The target was a GNAT family N-acetyltransferase with the sequence: MDTLNFDLLAPIKLPLAKKIYKSHYPAAKPKSDERIITAQVGSQLCALVRFRSIENCRLMTGMLVIPDYRLQGVGHKLMQHLVQQELAEQDFCFALAHLETFYCQHGFQTIDKDALPNALKQLFLRYIQGGKSLVAMQYVDPN

The starting design was a 63-residue minibinder: NEERQRFKRRAYPYLLAFDDRFGDSDEAIDFYVELLEAVEKNTITLEELERAIAAFKARKESQ

Computed backbone of the complex, before any changes:
Amino acid sequence: MDTLNFDLLAPIKLPLAKKIYKSHYPAAKPKSDERIITAQVGSQLCALVRFRSIENCRLMTGMLVIPDYRLQGVGHKLMQHLVQQELAEQDFCFALAHLETFYCQHGFQTIDKDALPNALKQLFLRYIQGGKSLVAMQYVDPN
Amino acid sequence: NEERQRFKRRAYPYLLAFDDRFGDSDEAIDFYVELLEAVEKNTITLEELERAIAAFKARKESQ
């Protein structure tokens, strides 16, 4: 696979993200106030992830590798970019339980839901009451 | 490539206004994506862009 490049999605391109999420992850609708990072080869989109600001924290959400690019390490390469250029200790994710190890490889630690900032805790509780199998995780800056 | 950037700056407001008005419907998203591609590839003029948007509005009003 040729070299991945990473960009912050320009606001004019938000409907491109809307279309991709509708096709592959319809529960994860992007919003105009989210910070969206894309991974691509040339102009070919391979993956996306979003950051939603919630009070003094961010929720990293909507991680999506386009089906044609799955199982090629794209998710790992996107996470490596995020560790170098984007992530900080105010960043959390609600990981599907089977993906916990994946995020642990990239600087996230599983935390008790009671350790979440209150706004994130309330959101997390709503998601698990809806039947999702999630773990709460926080990014830990190695320095 | 300064001329392409000037064209995009003139065209982008039309796209942003379209998205603000028609938003999240499947039809509007697909149409927006086509228009954005044409703007990025410089295969549409501002006049053609305005007419395409007007035609979309007319079709939606007739439904």

All structures and effects described here are model-based predictions, and none has been tested experimentally.

The first variant, K8L + P13A + K57L, altered binder positions in helices 1 and 3 that had no stable contact with the target. Predicted binding was reduced relative to the starting design, which remained the baseline. The new residues made no lasting contact either, so the contacts did not explain the loss.

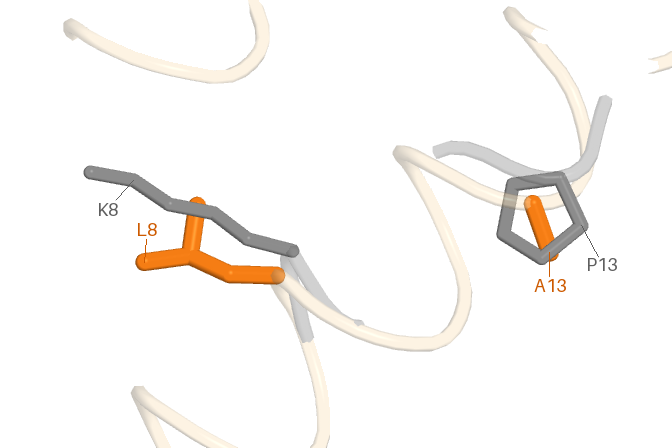
K8L and P13A, with old side chains in gray and new ones in orange; target residues, blue in close-ups, are too distant to appear here. Dashes in these pictures mark polar contacts in a single prediction; only those that persist from model to model count as bonds in the text.

Y12R + I29M + L36F replaced binder Tyr12, which lay against target Ile12; Ile29, against target Lys18, Lys19 and Lys22; and Leu36, against target Lys13 and Leu16. The variant greatly underperformed in silico. It could not be placed reliably on the target, perhaps because added charge and altered shapes disrupted nonpolar packing.

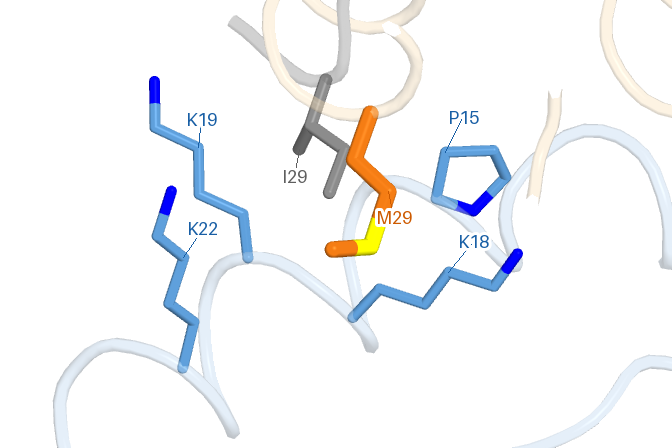
I29M with target Pro15, Lys18, Lys19 and Lys22.

D26Y + I29W + L36Y put aromatic rings in binder helix 2, replacing Ile29, Leu36 and Asp26, a salt-bridge partner of target Lys22. These changes were expected to hurt severely. No dependable binding mode emerged, possibly reflecting crowding, the lost charge pair, or both.

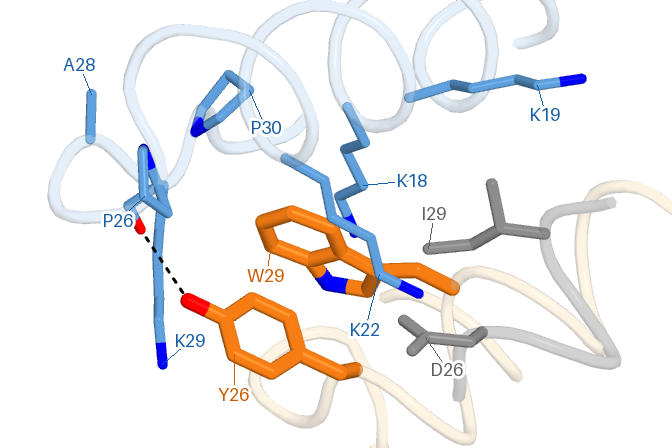
I29W and D26Y with target residues including Lys18, Lys19 and Lys22.

In D24Q + I29Y + L36H, the same two packing positions changed along with binder loop residue Asp24, which formed a salt bridge with target Lys18 and a backbone hydrogen bond to target Lys22. Predicted binding was sharply reduced, and the binder's position became uncertain. Because Ile29 and Leu36 always changed together, their contributions could not be separated.

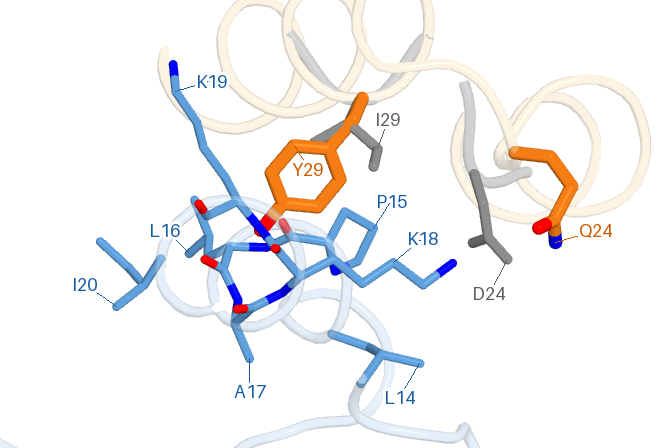
I29Y and D24Q, superimposed on the baseline pose, with target residues including Pro15, Lys18 and Lys19.

L15V + D26I + V33A altered binder residues touching target Ile12, Lys22 and Leu16, respectively. It was predicted to diminish binding greatly. No well-defined complex resulted; the shorter side chains at 15 and 33 may have left gaps, and isoleucine could not pair with a lysine's charge.

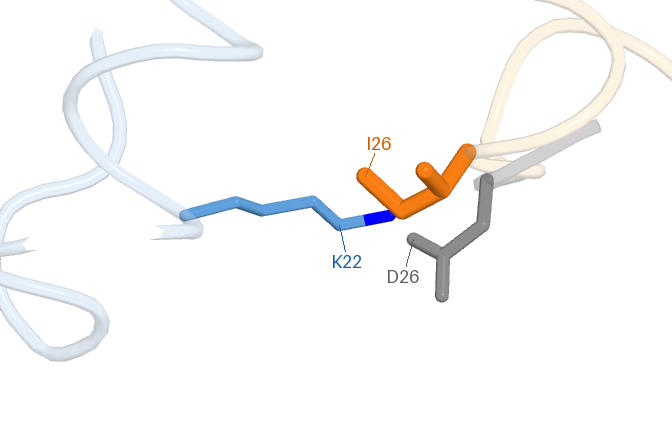
D26I, superimposed on the baseline pose, with target Lys22.

N1S + A28G + Y32H combined two changes outside the interface with replacement of binder Tyr32, which hydrogen-bonded to the backbone of target Ile12 and rested against that residue and Pro15. The variant outperformed the starting design in silico and became the baseline. His32 kept only the Pro15 contact, while binder Val33 gained target Pro15 and Lys19. Binder Asp30 switched from target Lys19 to Lys22, which lost its polar links to binder Asp24 and Asp26. Helix 2 may have settled more favorably, but no single change could be credited.

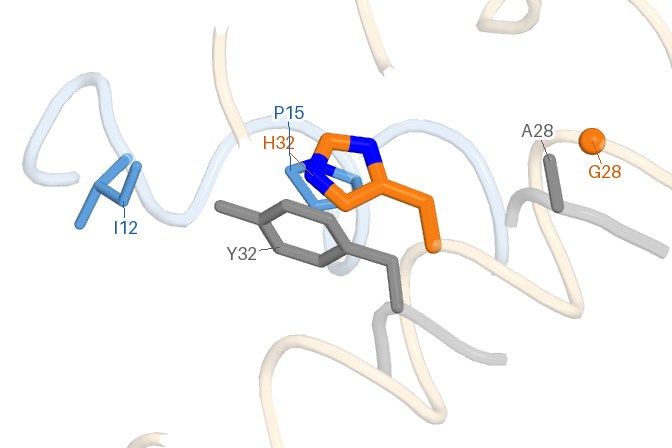
Y32H and A28G with target Ile12 and Pro15.

Of the binder residues changed in E2R + D19S + I53L, only Asp19 in helix 1 engaged the target, through a salt bridge with Lys18. Predicted binding was much reduced. Ser19 found no stable partner, and binder Ile29 lost contact with target Lys22. The missing charge pair was a plausible cause.

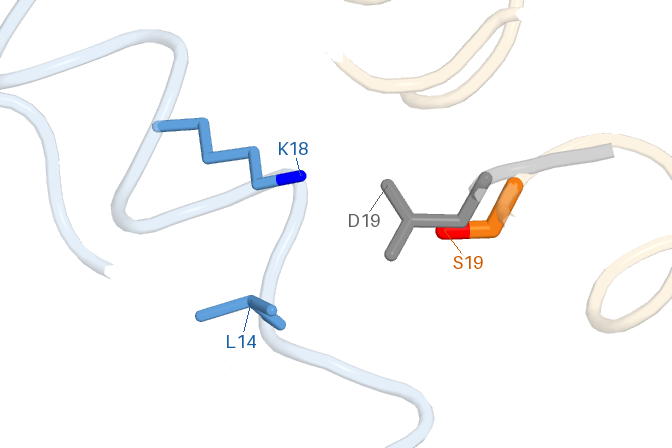
D19S with target Leu14 and Lys18.

D19E + F31L + I53L lengthened the same acidic side chain and altered two noncontacting binder positions. Predicted binding was essentially unchanged, and the baseline was kept. Glu19 preserved the bridge to target Lys18, binder Asp26 gained a backbone hydrogen bond to target Lys22, and binder Leu36 reached target Ile12. Both I53L and the lost Ile29 contact recurred here, further implicating the missing carboxylate in the preceding result.

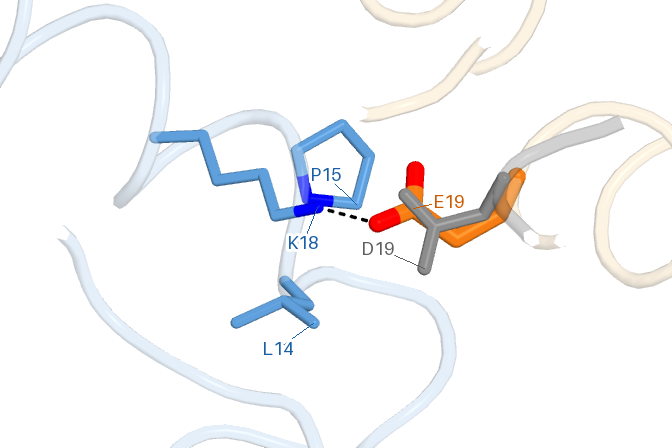
D19E with target Leu14, Pro15 and Lys18.

D26E + H32Y + V33L changed binder helix 2, where Asp26 touched target Lys22, His32 touched target Pro15, and Val33 touched target Pro15, Leu16 and Lys19. The combination was predicted to boost binding and was carried forward as the baseline. Tyr32 restored the hydrogen bond to the target Ile12 backbone, Leu33 kept valine's partners, and Glu26 only grazed Lys22. Binder Ile29 gained target Pro15, binder Leu36 traded target Leu16 for Ile12, binder Asp30 returned to target Lys19, and binder Asp24 lost its salt bridge. Fuller packing around Pro15 may have contributed, although the changes were not tested singly.

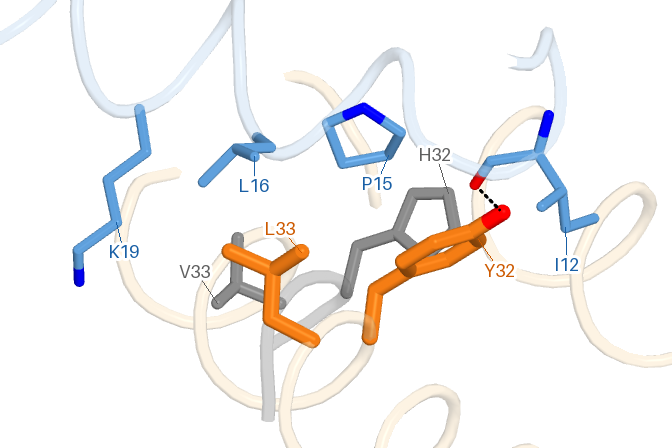
V33L and H32Y with target Ile12, Pro15, Leu16 and Lys19.

L16Y + L33V + E37D replaced binder Leu16, which lay against target Ile12, reversed the change at 33, and shortened the noncontacting Glu37. It underperformed the baseline in silico. Tyr16 added contact with target Pro11 and a hydrogen bond to the Ile12 backbone, but Val33 reached only target Leu16, and binder Ile29 lost target Pro15. Thinner packing along helix 2 may have outweighed the additions.

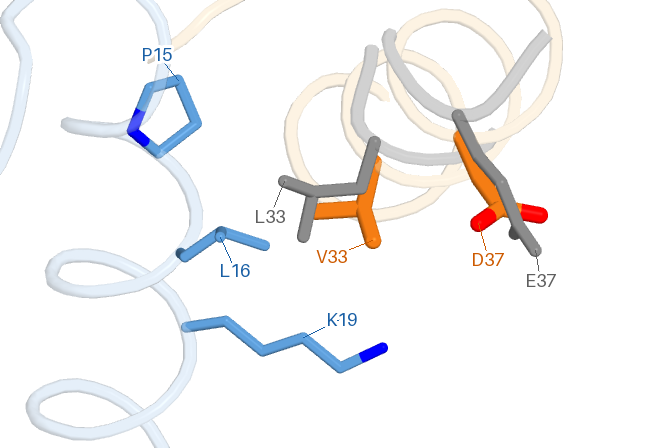
L33V and E37D with target Pro15, Leu16 and Lys19.

L16Y + D24G + Y32R changed two binder partners of target Ile12, together with Asp24, now only loosely near target Lys18 and Lys22. The set was expected to hurt substantially. Tyr16 made the same contacts as before, and binder Glu26 settled against target Lys22, but Arg32 touched target Pro15 without tyrosine's hydrogen bond. Target Lys18 lost its interactions with binder Asp19, Gly23 and Ile29, which probably contributed.

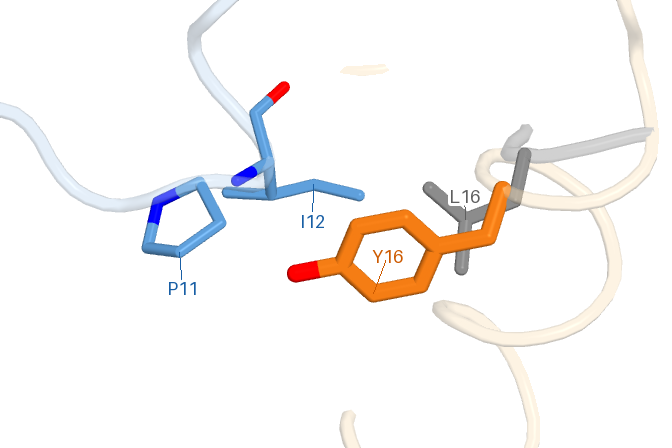
L16Y with target Pro11 and Ile12.

Y12I + D19W + G23W altered a binder contact with target Ile12 and two with target Lys18: the Asp19 salt bridge and a backbone hydrogen bond from loop residue Gly23. Predicted binding was greatly reduced. No reliable arrangement was found, perhaps because the tryptophans removed a charge pair and crowded the loop.

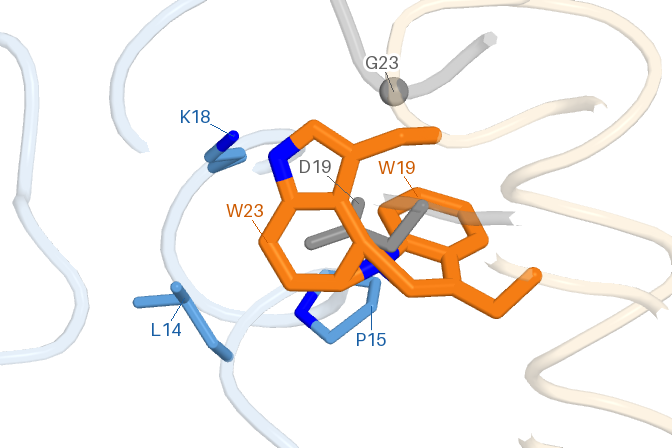
D19W and G23W with target Leu14, Pro15 and Lys18.

L16W + D19L + D24Q enlarged binder Leu16 beside target Ile12 and neutralized two binder acids near target Lys18. This variant heavily underperformed in silico. Its placement was unresolved, and loss of charge complementarity was again a possible reason.

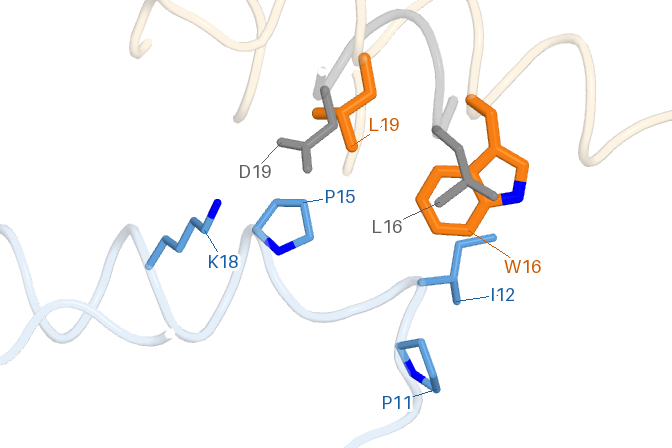
D19L and L16W with target Pro11, Ile12, Pro15 and Lys18.

E26D + T45S + I53L shortened binder Glu26, which skimmed target Lys22, and changed two positions outside the interface. It was expected to make little difference, and the baseline stood. Asp26 formed a salt bridge with Lys22, binder Asp24 formed one with target Lys29, and binder Tyr32 added packing against target Ile12. Such peripheral charge pairs may offer little because water competes for them.

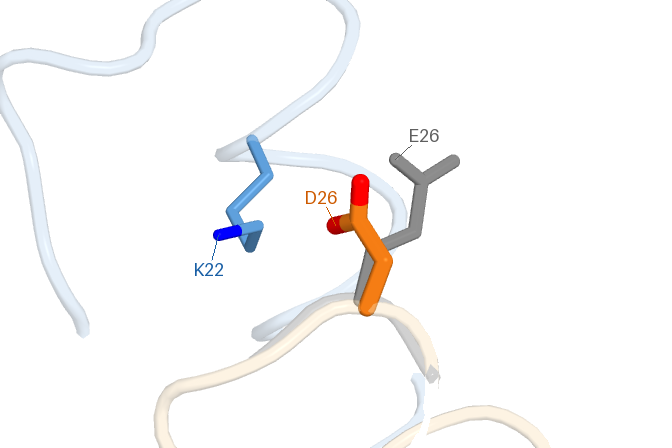
E26D with target Lys22.

L15V + L33W + E40L trimmed binder Leu15 next to target Ile12, enlarged Leu33 against target Pro15, Leu16 and Lys19, and replaced the noncontacting Glu40. It was predicted to diminish binding markedly. The binder had no trustworthy orientation. Tryptophan may have been too large, though L15V had also featured in an earlier steep decline.

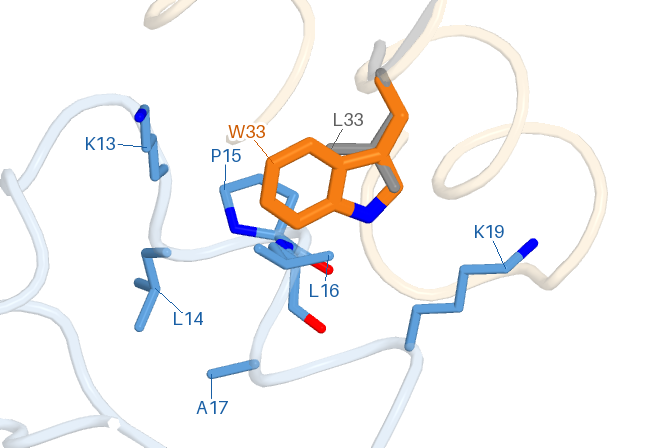
L33W, superimposed on the baseline pose, with target residues including Pro15, Leu16 and Lys19.

In binder helix 1, L15I + L16M + D19Q reshaped the leucines contacting target Ile12 and replaced the acid paired with target Lys18 by an amide. Predicted binding was strongly reduced, with no well-determined complex. Glutamine can hydrogen-bond but carries no charge, suggesting that polarity alone was insufficient, although altered packing could also have mattered.

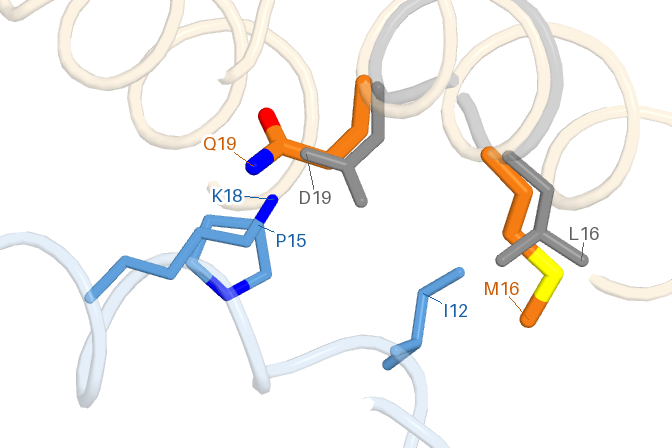
D19Q and L16M, superimposed on the baseline pose, with target Ile12, Pro15 and Lys18.

D19L + G28A + E34K exchanged that same acid for a hydrophobic residue and altered two noncontacting positions in binder helix 2. The changes were expected to hurt considerably. Leu19 lay against target Pro15, but binder Gly23 and Ile29 lost target Lys18, and binder Leu15 lost target Ile12. The salt bridge may therefore have helped hold neighboring contacts in place.

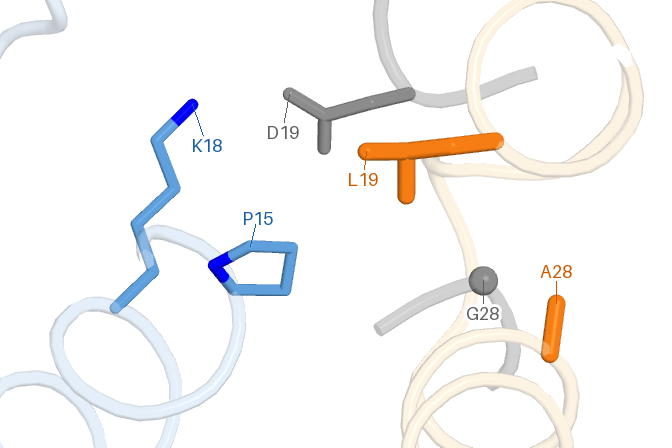
D19L and G28A with target Pro15 and Lys18.

The best design was the baseline established by D26E + H32Y + V33L. It differed from the start by N1S + D26E + A28G + V33L, far outperformed it in silico, and had a confidently predicted interface.

Its sequence was: SEERQRFKRRAYPYLLAFDDRFGDSEEGIDFYLELLEAVEKNTITLEELERAIAAFKARKESQ

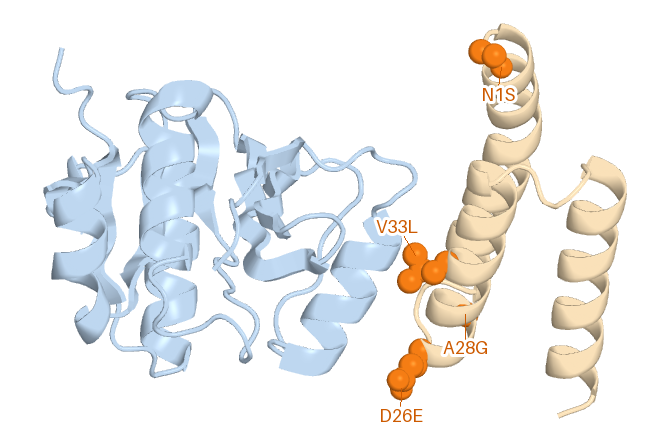
The final complex, with the target in pale blue, the binder in pale orange and side chains that differ from the start as orange spheres.

Overall, the predictions favored nonpolar packing around target Ile12, Pro15 and Leu16, flanked by acids facing the target's lysines. Binder Tyr12, Leu15, Leu16 and Leu36 gathered around Ile12, while the medium-sized aliphatic residues Ile29 and Leu33 covered Pro15 and its neighbors. Binder Tyr32 added a hydrogen bond to the target backbone, although histidine there also appeared in an improved variant. The clearest preference was for a carboxylate, Asp or Glu, at binder position 19 opposite target Lys18. The best design also retained a backbone hydrogen bond between binder Gly23 and that lysine, and a salt bridge between binder Asp30 and target Lys19.

The predictions disfavored variants that removed the acid at binder position 19, put aromatic rings at 29 and 36, placed alanine or tryptophan at 33, or reshaped the helix 1 residues around target Ile12. Extra peripheral salt bridges brought no evident predicted gain. Because every variant combined several changes, these preferences were inferred from patterns across variants rather than from isolated effects.